# Shaping a minibinder for a bacterial ribonuclease HI

The target is a ribonuclease HI family protein from the Patescibacteria group, part of a family that cleaves the RNA in RNA-DNA hybrids.

Target sequence: MMQSMINLQATDQVKIFSDGGARGNPGPAATGYVVIVGEEVVWEDKNYLGETTNNVAEYEAIKQALSKIASLPLLPKSIDCFLDSELVVKQLKGEYKIKQAHLALHATQVYQLIKQMKERGCAQISFNYVPRTQNKAADALVNQALDAQAKL

Our starting point is a helical minibinder of 90 residues: SVEELFRKLVEEIDEVDGNALVEKMLRKIEELGKSGVSSEELLKLLDTLAEMVFKIDRWQDAKEEGRDPGMSEEEVKELKKELYEYIENQ

Modelled complex:
């Protein structure tokens, strides 16, 4: 059983880098994310999503990363999340309208996760844009998942 | 706060095309959350709703862009009816 290989402390400086992408829009899509404490990657994962869009994959990636942290017995007080989608970051921060109904539902899932995590002591979760060149680890995981699926 | 972001999202939905269905979905989610339905159950419900709505959104985009939408108007109408019934039974 592969659960709970990481332990976090309330005072840990936790960063998440997530990425989601599709080959075609829509097309074969995947997620990738890394969880970093200090400068050390303490967890990473990737998942094939099937056929969907780049934006859905981006939302799925951050949802999967936050869900992983939420599954832990102890949560950090704060998490800084980094995505290379300016659109998704601004939508999650409430700075951009979400005009696509399905994306609004995905954003609602993220908000429900944040609410749950806040109730358990994770009071500060931020969303920050980074250029793709600063999101290489998550991007590599996305490509690994897509490449693995393409060989099947 | 999460409550403020959710309230803002609901307000924005009032201005989105075809929004009566989405508004009904979001208000149902809010009702279920207040009634004590677990966060895990709400997330699963939202997954199901997002998948069903994705098909409708893609259909609408294709029509507006002049592409083949892949479904007839009758098929979309039936999907919307199934979605309404699904929401009502939650």
């Amino acid at each position: 059983m592969m659960q709970s290989m990481i332990n976090l402390q309330a005072t840990d400086q936790v960063k998440i880098f997530s990425d989601g992408g599709a080959r075609g829009n829509p097309g074969p899509a995947a997620t990738g994310y890394v969880v970093i404490v200090g400068e050390e990657v303490v967890w990473e994962d990737k998942n094939y999503l099937g056929e969907t869009t780049n934006n859905v994959a981006e939302y799925e990636a951050i949802k999967q990363a936050l869900s992983k942290i939420a599954s832990l017995p102890l949560l950090p007080k704060s998490i800084d999340c980094f995505l290379d989608s300016e659109l998704v970051v601004k939508q999650l921060k409430g700075e951009y309208k979400i005009k696509q109904a399905h994306l609004a539902l995905h954003a609602t899932q993220v908000y429900q996760l944040i609410k749950q995590m806040k109730e358990r002591g994770c009071a500060q979760i931020s969303f920050n844009y980074v250029p793709r060149t600063q999101n290489k680890a998550a991007d590599a995981l996305v490509n690994q998942a897509l490449d693995a699926q393409a060989k099947l | 706060s999460v409550e403020e972001l959710f309230r803002k999202l609901v307000e924005e939905i009032d201005e989105v095309d075809g929004n009566a269905l989405v508004e009904k979905m979001l208000r149902k989610i809010e009702e279920l959350g207040k009634s004590g339905v677990s966060s895990e159950e709400l997330l699963k419900l939202l997954d199901t709703l997002a998948e069903m709505v994705f098909k409708i959104d893609r259909w609408q985009d294709a029509k507006e862009e002049g592409r083949d939408p892949g479904m007839s108007e009758e098929e979309v109408k039936e999907l919307k009816k199934e979605l309404y019934e699904y929401i009502e039974n939650q």

The site centers on the target's helical stretch from Ala101 to Gln116 and the loop leading into it, with Thr53, Val56, Glu60 and Lys63 nearby. Every structure and outcome here comes from a prediction model, not an experiment.

Each variant is built from, and compared with, the best design so far, called the reference. Substitutions are always in the binder, and the residues they touch belong to the target.

## 1. What do glutamine at 39 and threonine at 54 do?

Glutamine replaces Ser39, which rests against Gln116, and threonine replaces Phe54, which covers Thr53, Val56 and His102.

The variant comes out far behind in the prediction. No reliable binding arrangement emerges, so its contacts cannot be read. Threonine may be too small to stand in for the ring, though either substitution could be responsible.

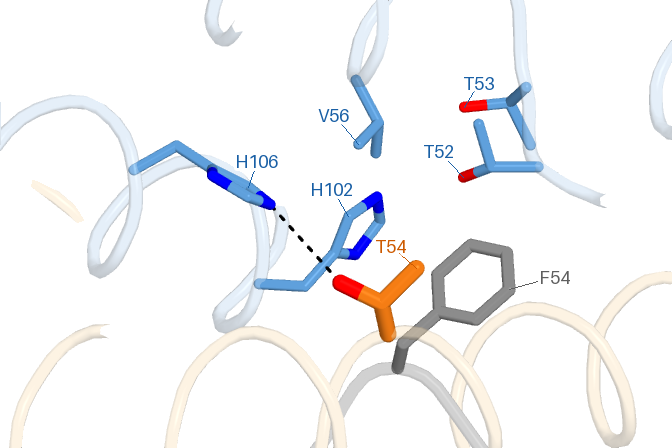
Threonine in place of Phe54 near Thr53, Val56 and His102, with the old side chain gray, the new one orange and the target blue. Here and below, any dashes link polar atoms that lie close in one sampled model; the text follows the consensus of the predictions, so the two can differ.

## 2. How do tyrosine at 54 and glutamate at 57 fare?

This variant has tyrosine in place of Phe54, the ring over Thr53, Val56 and His102. It also has glutamate in place of Asp57, which hydrogen bonds to His102 and to the backbone of Ala101 and His102.

Computed binding goes up sharply, and this becomes the reference. Tyr54 lies against Thr53 and His102, while Glu57 keeps the hydrogen bonds and packs against Gln100 and Ala101. Exposed backbone NH groups at the start of a helix are natural partners for a carboxylate.

The binder also shifts: its first helix leaves Tyr111, Gly18 forms a backbone hydrogen bond with Ile98, and Leu21 meets Ala101 and Ala104. Glutamate's longer reach may allow this seating, but the two substitutions cannot be separated.

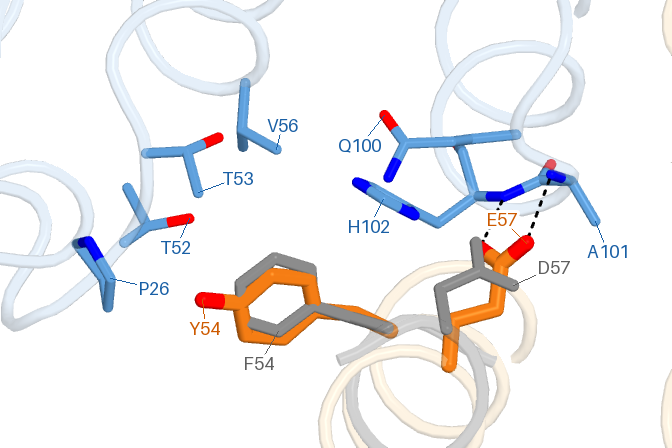
Tyrosine in place of Phe54 and glutamate in place of Asp57, beside Thr53, Gln100, Ala101 and His102.

## 3. What follows from changing 26, 43, 47 and 57?

Phenylalanine replaces both Leu26, which touches Thr108 and Tyr111, and Leu43, which touches Gln109, Gln112 and Leu113. Arginine replaces Asp47, which sits near Glu60 and bonds to Lys63 and Gln109. Histidine replaces Glu57, the partner of Ala101 and His102.

The set is predicted to be severely damaging, and the model cannot place the binder with confidence. Added bulk, a positive charge near Lys63 and the missing carboxylate at 57 are all plausible causes.

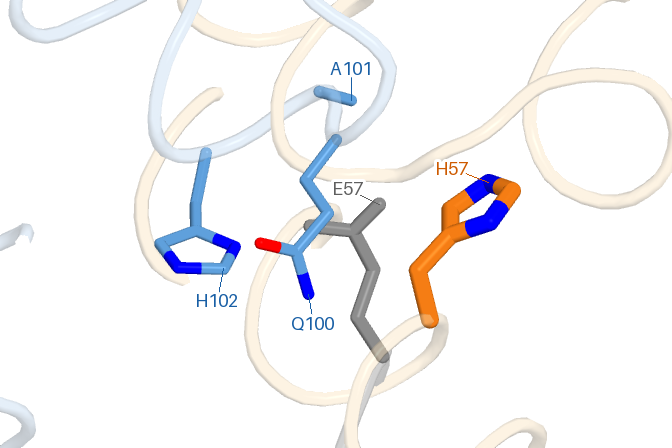
Histidine in place of Glu57, overlaid on the reference's pose beside Gln100, Ala101 and His102.

## 4. What about new side chains at 9, 16, 43 and 54?

Glutamine replaces Leu9, which touches Ala101, and phenylalanine replaces Val16, which grazes the loop around Lys99. Phenylalanine also replaces Leu43, beside Gln109, Gln112 and Leu113, while leucine replaces Tyr54, beside Thr53 and His102.

Computed binding goes down. Gln9 and Phe16 find no lasting partner, Phe43 trades Gln112 and Leu113 for Lys63, and Leu54 keeps only His102. Gly18 and Leu21 lose their contacts too, suggesting a looser hold around the loop.

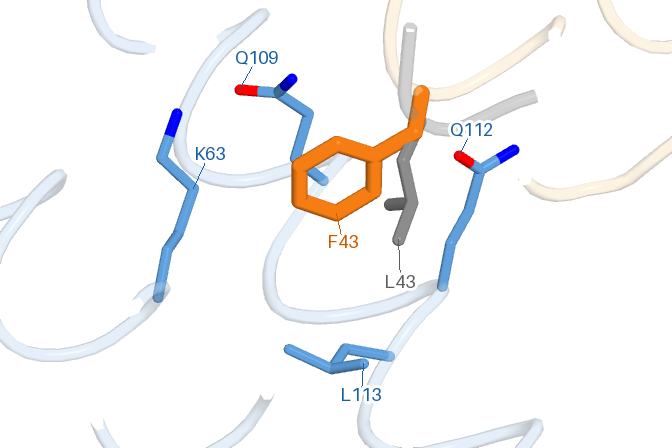
Phenylalanine in place of Leu43, among Lys63, Gln109, Gln112 and Leu113.

## 5. How does the target take glutamate at 33 and glutamine at 43?

Glutamate replaces Gly33, which has no regular contact. Glutamine replaces Leu43, which packs against Gln109, Gln112 and Leu113 and hydrogen bonds only through its backbone.

The pair is predicted to stabilize the complex, and both carry forward. Glu33 forms a salt bridge with Lys115, Gln43 hydrogen bonds to Gln109 and Gln112, and the binder's Ser39 gains a bond to Gln112. An amide can both donate and accept hydrogen bonds, which probably suits this glutamine-rich patch, though the salt bridge may matter as much.

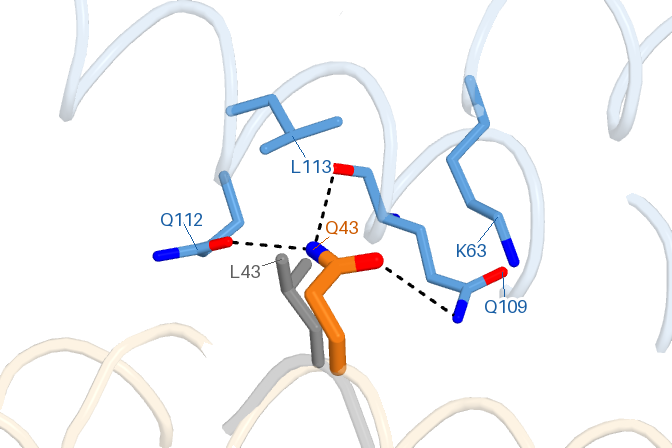
Glutamine in place of Leu43, next to Gln109, Gln112 and Leu113.

## 6. What happens with phenylalanine at 21 and isoleucine at 46?

Phenylalanine replaces Leu21, which contacts Ala101, Ala104 and Leu105. Isoleucine replaces Leu46, which contacts Thr108 and Gln109.

The prediction puts this variant well behind the reference. Phe21 loses Ala101, and Ile46 exchanges Thr108 for Leu105. The binder's Leu26 also leaves Thr108, and Asn19 loses its hydrogen bond to the Ile98 backbone. Both substitutions are hydrophobic, so shape is the likelier problem.

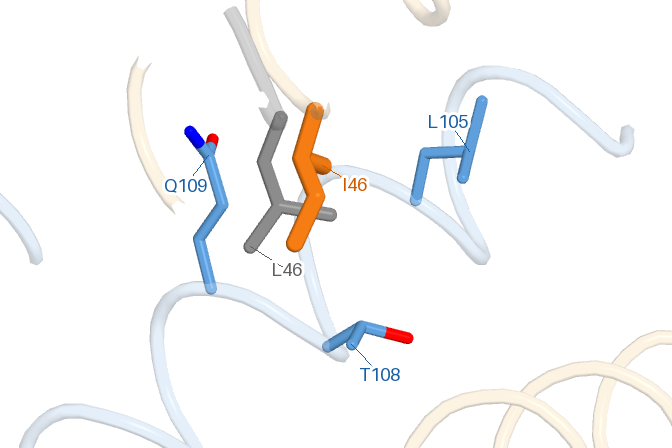
Isoleucine in place of Leu46, facing Leu105, Thr108 and Gln109.

## 7. How do substitutions at 21, 26, 47 and 57 combine?

Lysine replaces both Leu21, on Ala101, Ala104 and Leu105, and Asp47, beside Glu60, Lys63 and Gln109. Phenylalanine replaces Leu26, on Thr108 and Tyr111. Aspartate replaces Glu57, which bonds to Ala101 and His102.

Computed binding drops steeply. Lys21 disengages, Phe26 only skims Thr108, and Lys47 forms no salt bridge. Asp57 preserves the hydrogen bonds, so the cost may lie more in the lost packing and charge pairing.

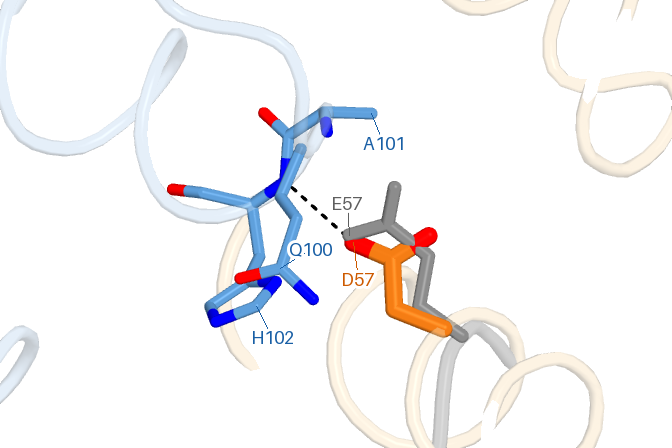
Aspartate in place of Glu57, alongside Gln100, Ala101 and His102.

## 8. Where do asparagine at 43 and isoleucine at 54 lead?

Asparagine replaces Gln43, which links Gln109 and Gln112, and isoleucine replaces Tyr54, which covers Thr53 and His102.

These substitutions are predicted to destabilize the complex. Asn43 holds Gln109 but misses Gln112, and Ile54 touches only His102. The salt bridge from Glu33 to Lys115 also disappears. Both new side chains may simply be too short.

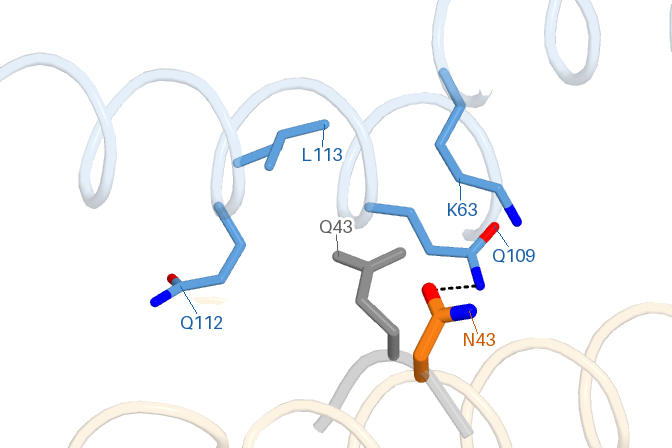
Asparagine in place of Gln43, with Gln109, Gln112 and Leu113.

## 9. What comes of methionine at 14 and alanine at 53?

Methionine replaces Asp14, a loop residue with no lasting target contact. Alanine replaces Val53, which meets Ala101, His102 and Leu105.

This variant lands far behind in the prediction. Met14 brushes Ala101, and Ala53 no longer reaches Leu105, where the binder's Leu49 arrives and Phe6 departs. These modest changes do not explain so large a drop.

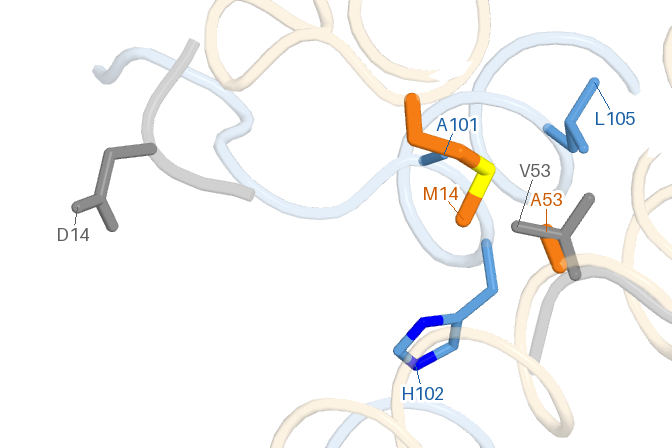
Alanine in place of Val53 and methionine in place of Asp14, with Ala101, His102 and Leu105.

## 10. What is the effect of changing 10, 39, 47 and 90?

Phenylalanine replaces Val10 and leucine replaces Gln90, neither a regular contact. Asparagine replaces Ser39, which hydrogen bonds to Gln112 and Gln116. Glutamine replaces Asp47, which bonds to Lys63 and Gln109 but sits close to the like charge of Glu60.

The combination is predicted to be advantageous, and all four substitutions join the reference. Gln47 hydrogen bonds to Glu60, Lys63 and Gln109, while Asn39 bonds to Gln112 and rests on Gln116. Phe10 and Leu90 make no steady contact, but the binder's Tyr54 now reaches Val56.

A neutral amide can partner both an acid and a base without repelling either. That makes Gln47 an appealing explanation, although it is not tested alone.

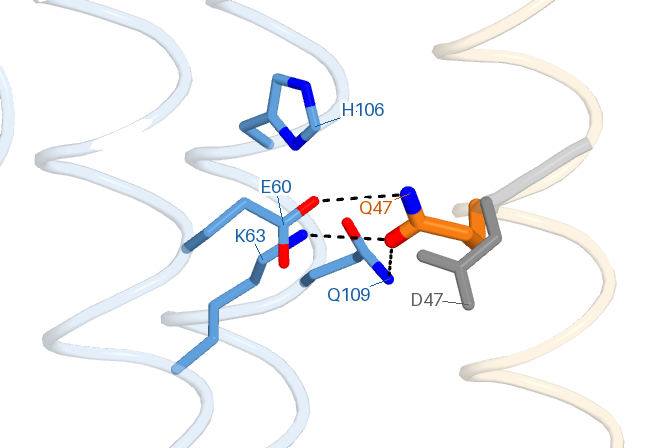
Glutamine in place of Asp47, among Glu60, Lys63, His106 and Gln109.

## 11. What does glutamate do at 6 and 61?

Glutamate replaces both Phe6, which packs against Leu105, and Asp61, which just grazes Gln100.

Computed binding falls. Glu61 gains a hydrogen bond to Gln100, but Glu6 leaves Leu105 and the binder's Val16 slips off Ala101. A hydrogen bond at the edge probably cannot repay the lost hydrophobic contact.

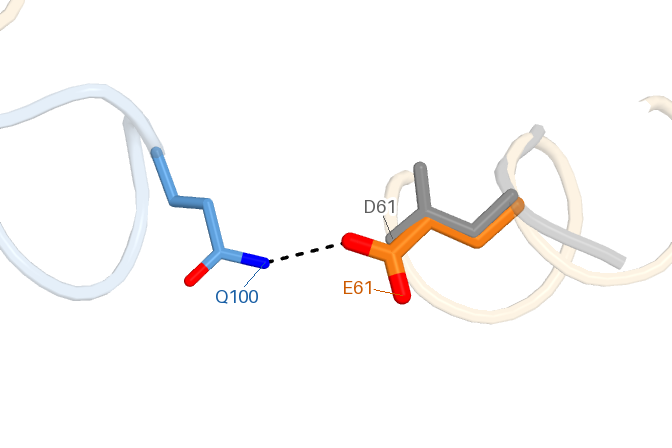
Glutamate in place of Asp61, near Gln100.

## 12. How does alanine at 53 pair with isoleucine at 76?

Alanine again replaces Val53, beside Ala101, His102 and Leu105. Isoleucine replaces Val76, which has no regular target contact.

The pair is predicted to be tolerated, with essentially no change, so the reference stays. Ala53 again loses Leu105, Ile76 makes no contact, and the binder's Phe10 picks up Ala101. Alanine can therefore work here, suggesting that variant 9's drop involves Met14 or the different background.

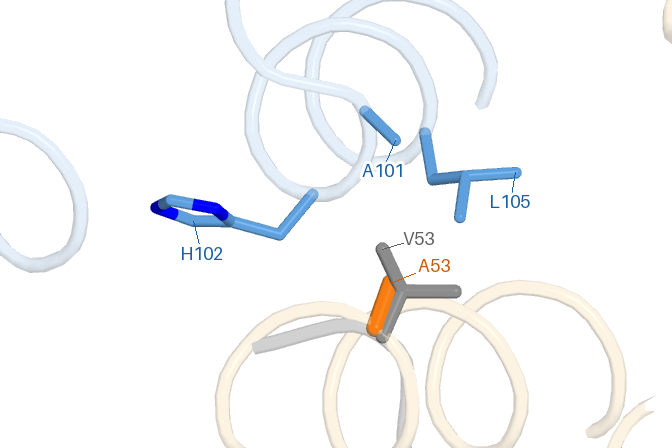
Alanine in place of Val53, opposite Ala101, His102 and Leu105.

## 13. What results from changing 16, 33, 50 and 53?

Glycine replaces both Val16, on Lys99, Gln100 and Ala101, and Ala50, on Leu105 and His106. Arginine replaces Glu33, the partner of Lys115. Histidine replaces Val53, on Ala101, His102 and Leu105.

The variant is predicted to destabilize the complex badly. Arg33 finds a new salt bridge with Glu119, but the glycines scarcely reach the target and His53 keeps only Ala101. Thinner packing around Leu105 is a likely cost, and glycine at 50 may also weaken the binder's helix.

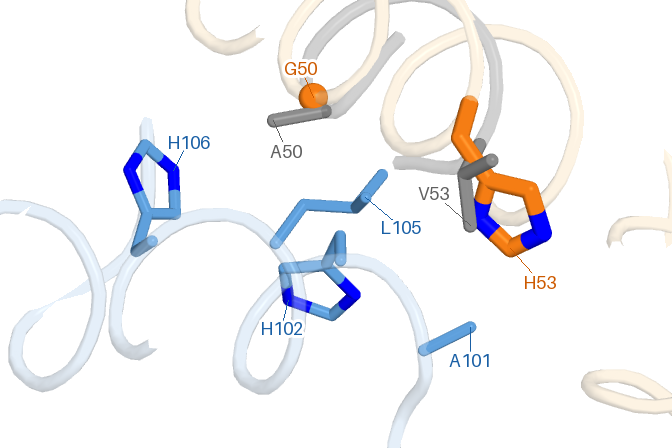
Histidine in place of Val53 and glycine in place of Ala50, near Ala101, His102, Leu105 and His106.

## 14. How does asparagine fare at 16 and 47?

Asparagine replaces both Val16, which rests on Lys99, Gln100 and Ala101, and Gln47, which bonds to Glu60, Lys63 and Gln109.

The variant comes out behind in the prediction. Asn16 loses contact, and Asn47 only brushes its former partners. Although asparagine has the same amide as glutamine, it is one carbon shorter and apparently cannot span this cluster.

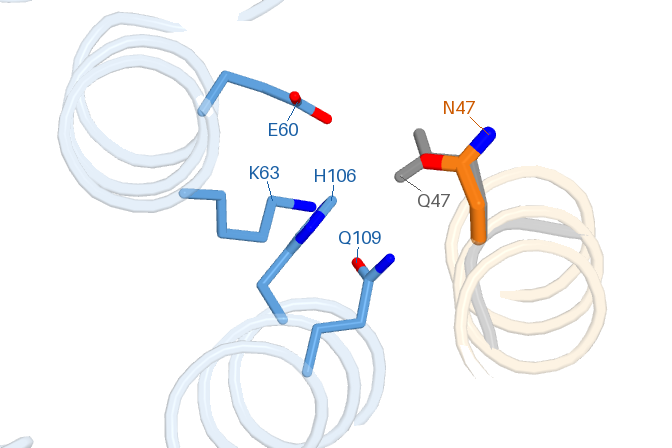
Asparagine in place of Gln47, with Glu60, Lys63 and Gln109.

## 15. What do asparagine at 9 and phenylalanine at 57 bring?

Asparagine replaces Leu9, which lightly touches Ala101. Phenylalanine replaces Glu57, which hydrogen bonds to Ala101 and His102.

The pair is predicted to be damaging. Asn9 keeps the light touch, while Phe57 packs against Gln100 and His102 without hydrogen bonding. Leaving the start of the target's helix without its carboxylate partner is the likely cost.

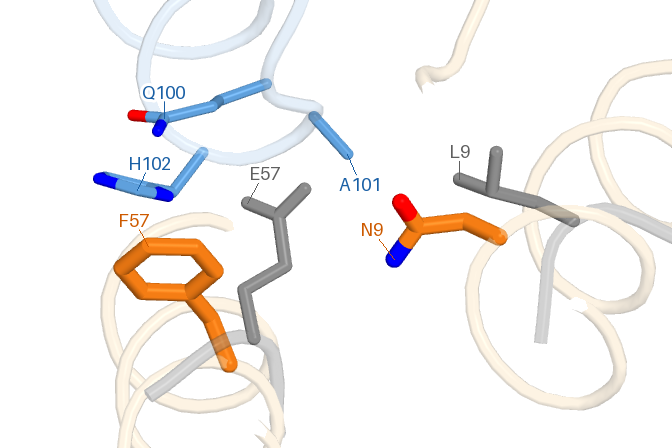
Phenylalanine in place of Glu57 and asparagine in place of Leu9, with Gln100, Ala101 and His102.

## What this target wants from a binder

The best design overall is variant 10, whose interface is confidently modelled and whose predicted binding is far ahead of the starting design's.

Final sequence: SVEELFRKLFEEIDEVDGNALVEKMLRKIEELEKSGVSNEELQKLLQTLAEMVYKIERWQDAKEEGRDPGMSEEEVKELKKELYEYIENL

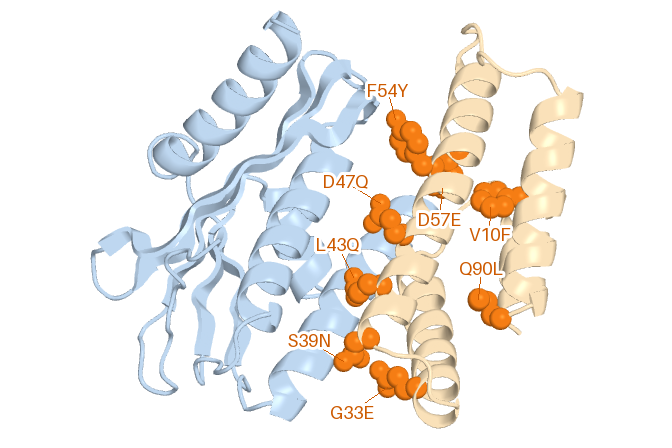
The final complex, with the target pale blue, the binder pale orange and side chains that differ from the start as orange spheres.

Because substitutions come in groups, each preference is an inference. The predictions favor a hydrophobic center, with the binder's Phe6, Leu21, Leu26, Leu46 and Ala50 fitted along the target's helix from Ala101 to Tyr111. Position 53 suits valine and can accept alanine, while Val16 rests on the adjoining loop.

At one end, they favor an aromatic ring at 54 over the target's Thr53 and His102, and a carboxylate at 57, preferably glutamate, at the start of its helix. Farther along, they favor glutamine at 47 for Glu60, Lys63 and Gln109, glutamine at 43 for Gln109 and Gln112, a small polar residue at 39 for Gln112, and glutamate at 33 for Lys115.

They argue against shortening those glutamines, giving up the ring at 54 or the acid at 57, placing a positive charge at 47, and putting charges, glycine or extra bulk into the hydrophobic center.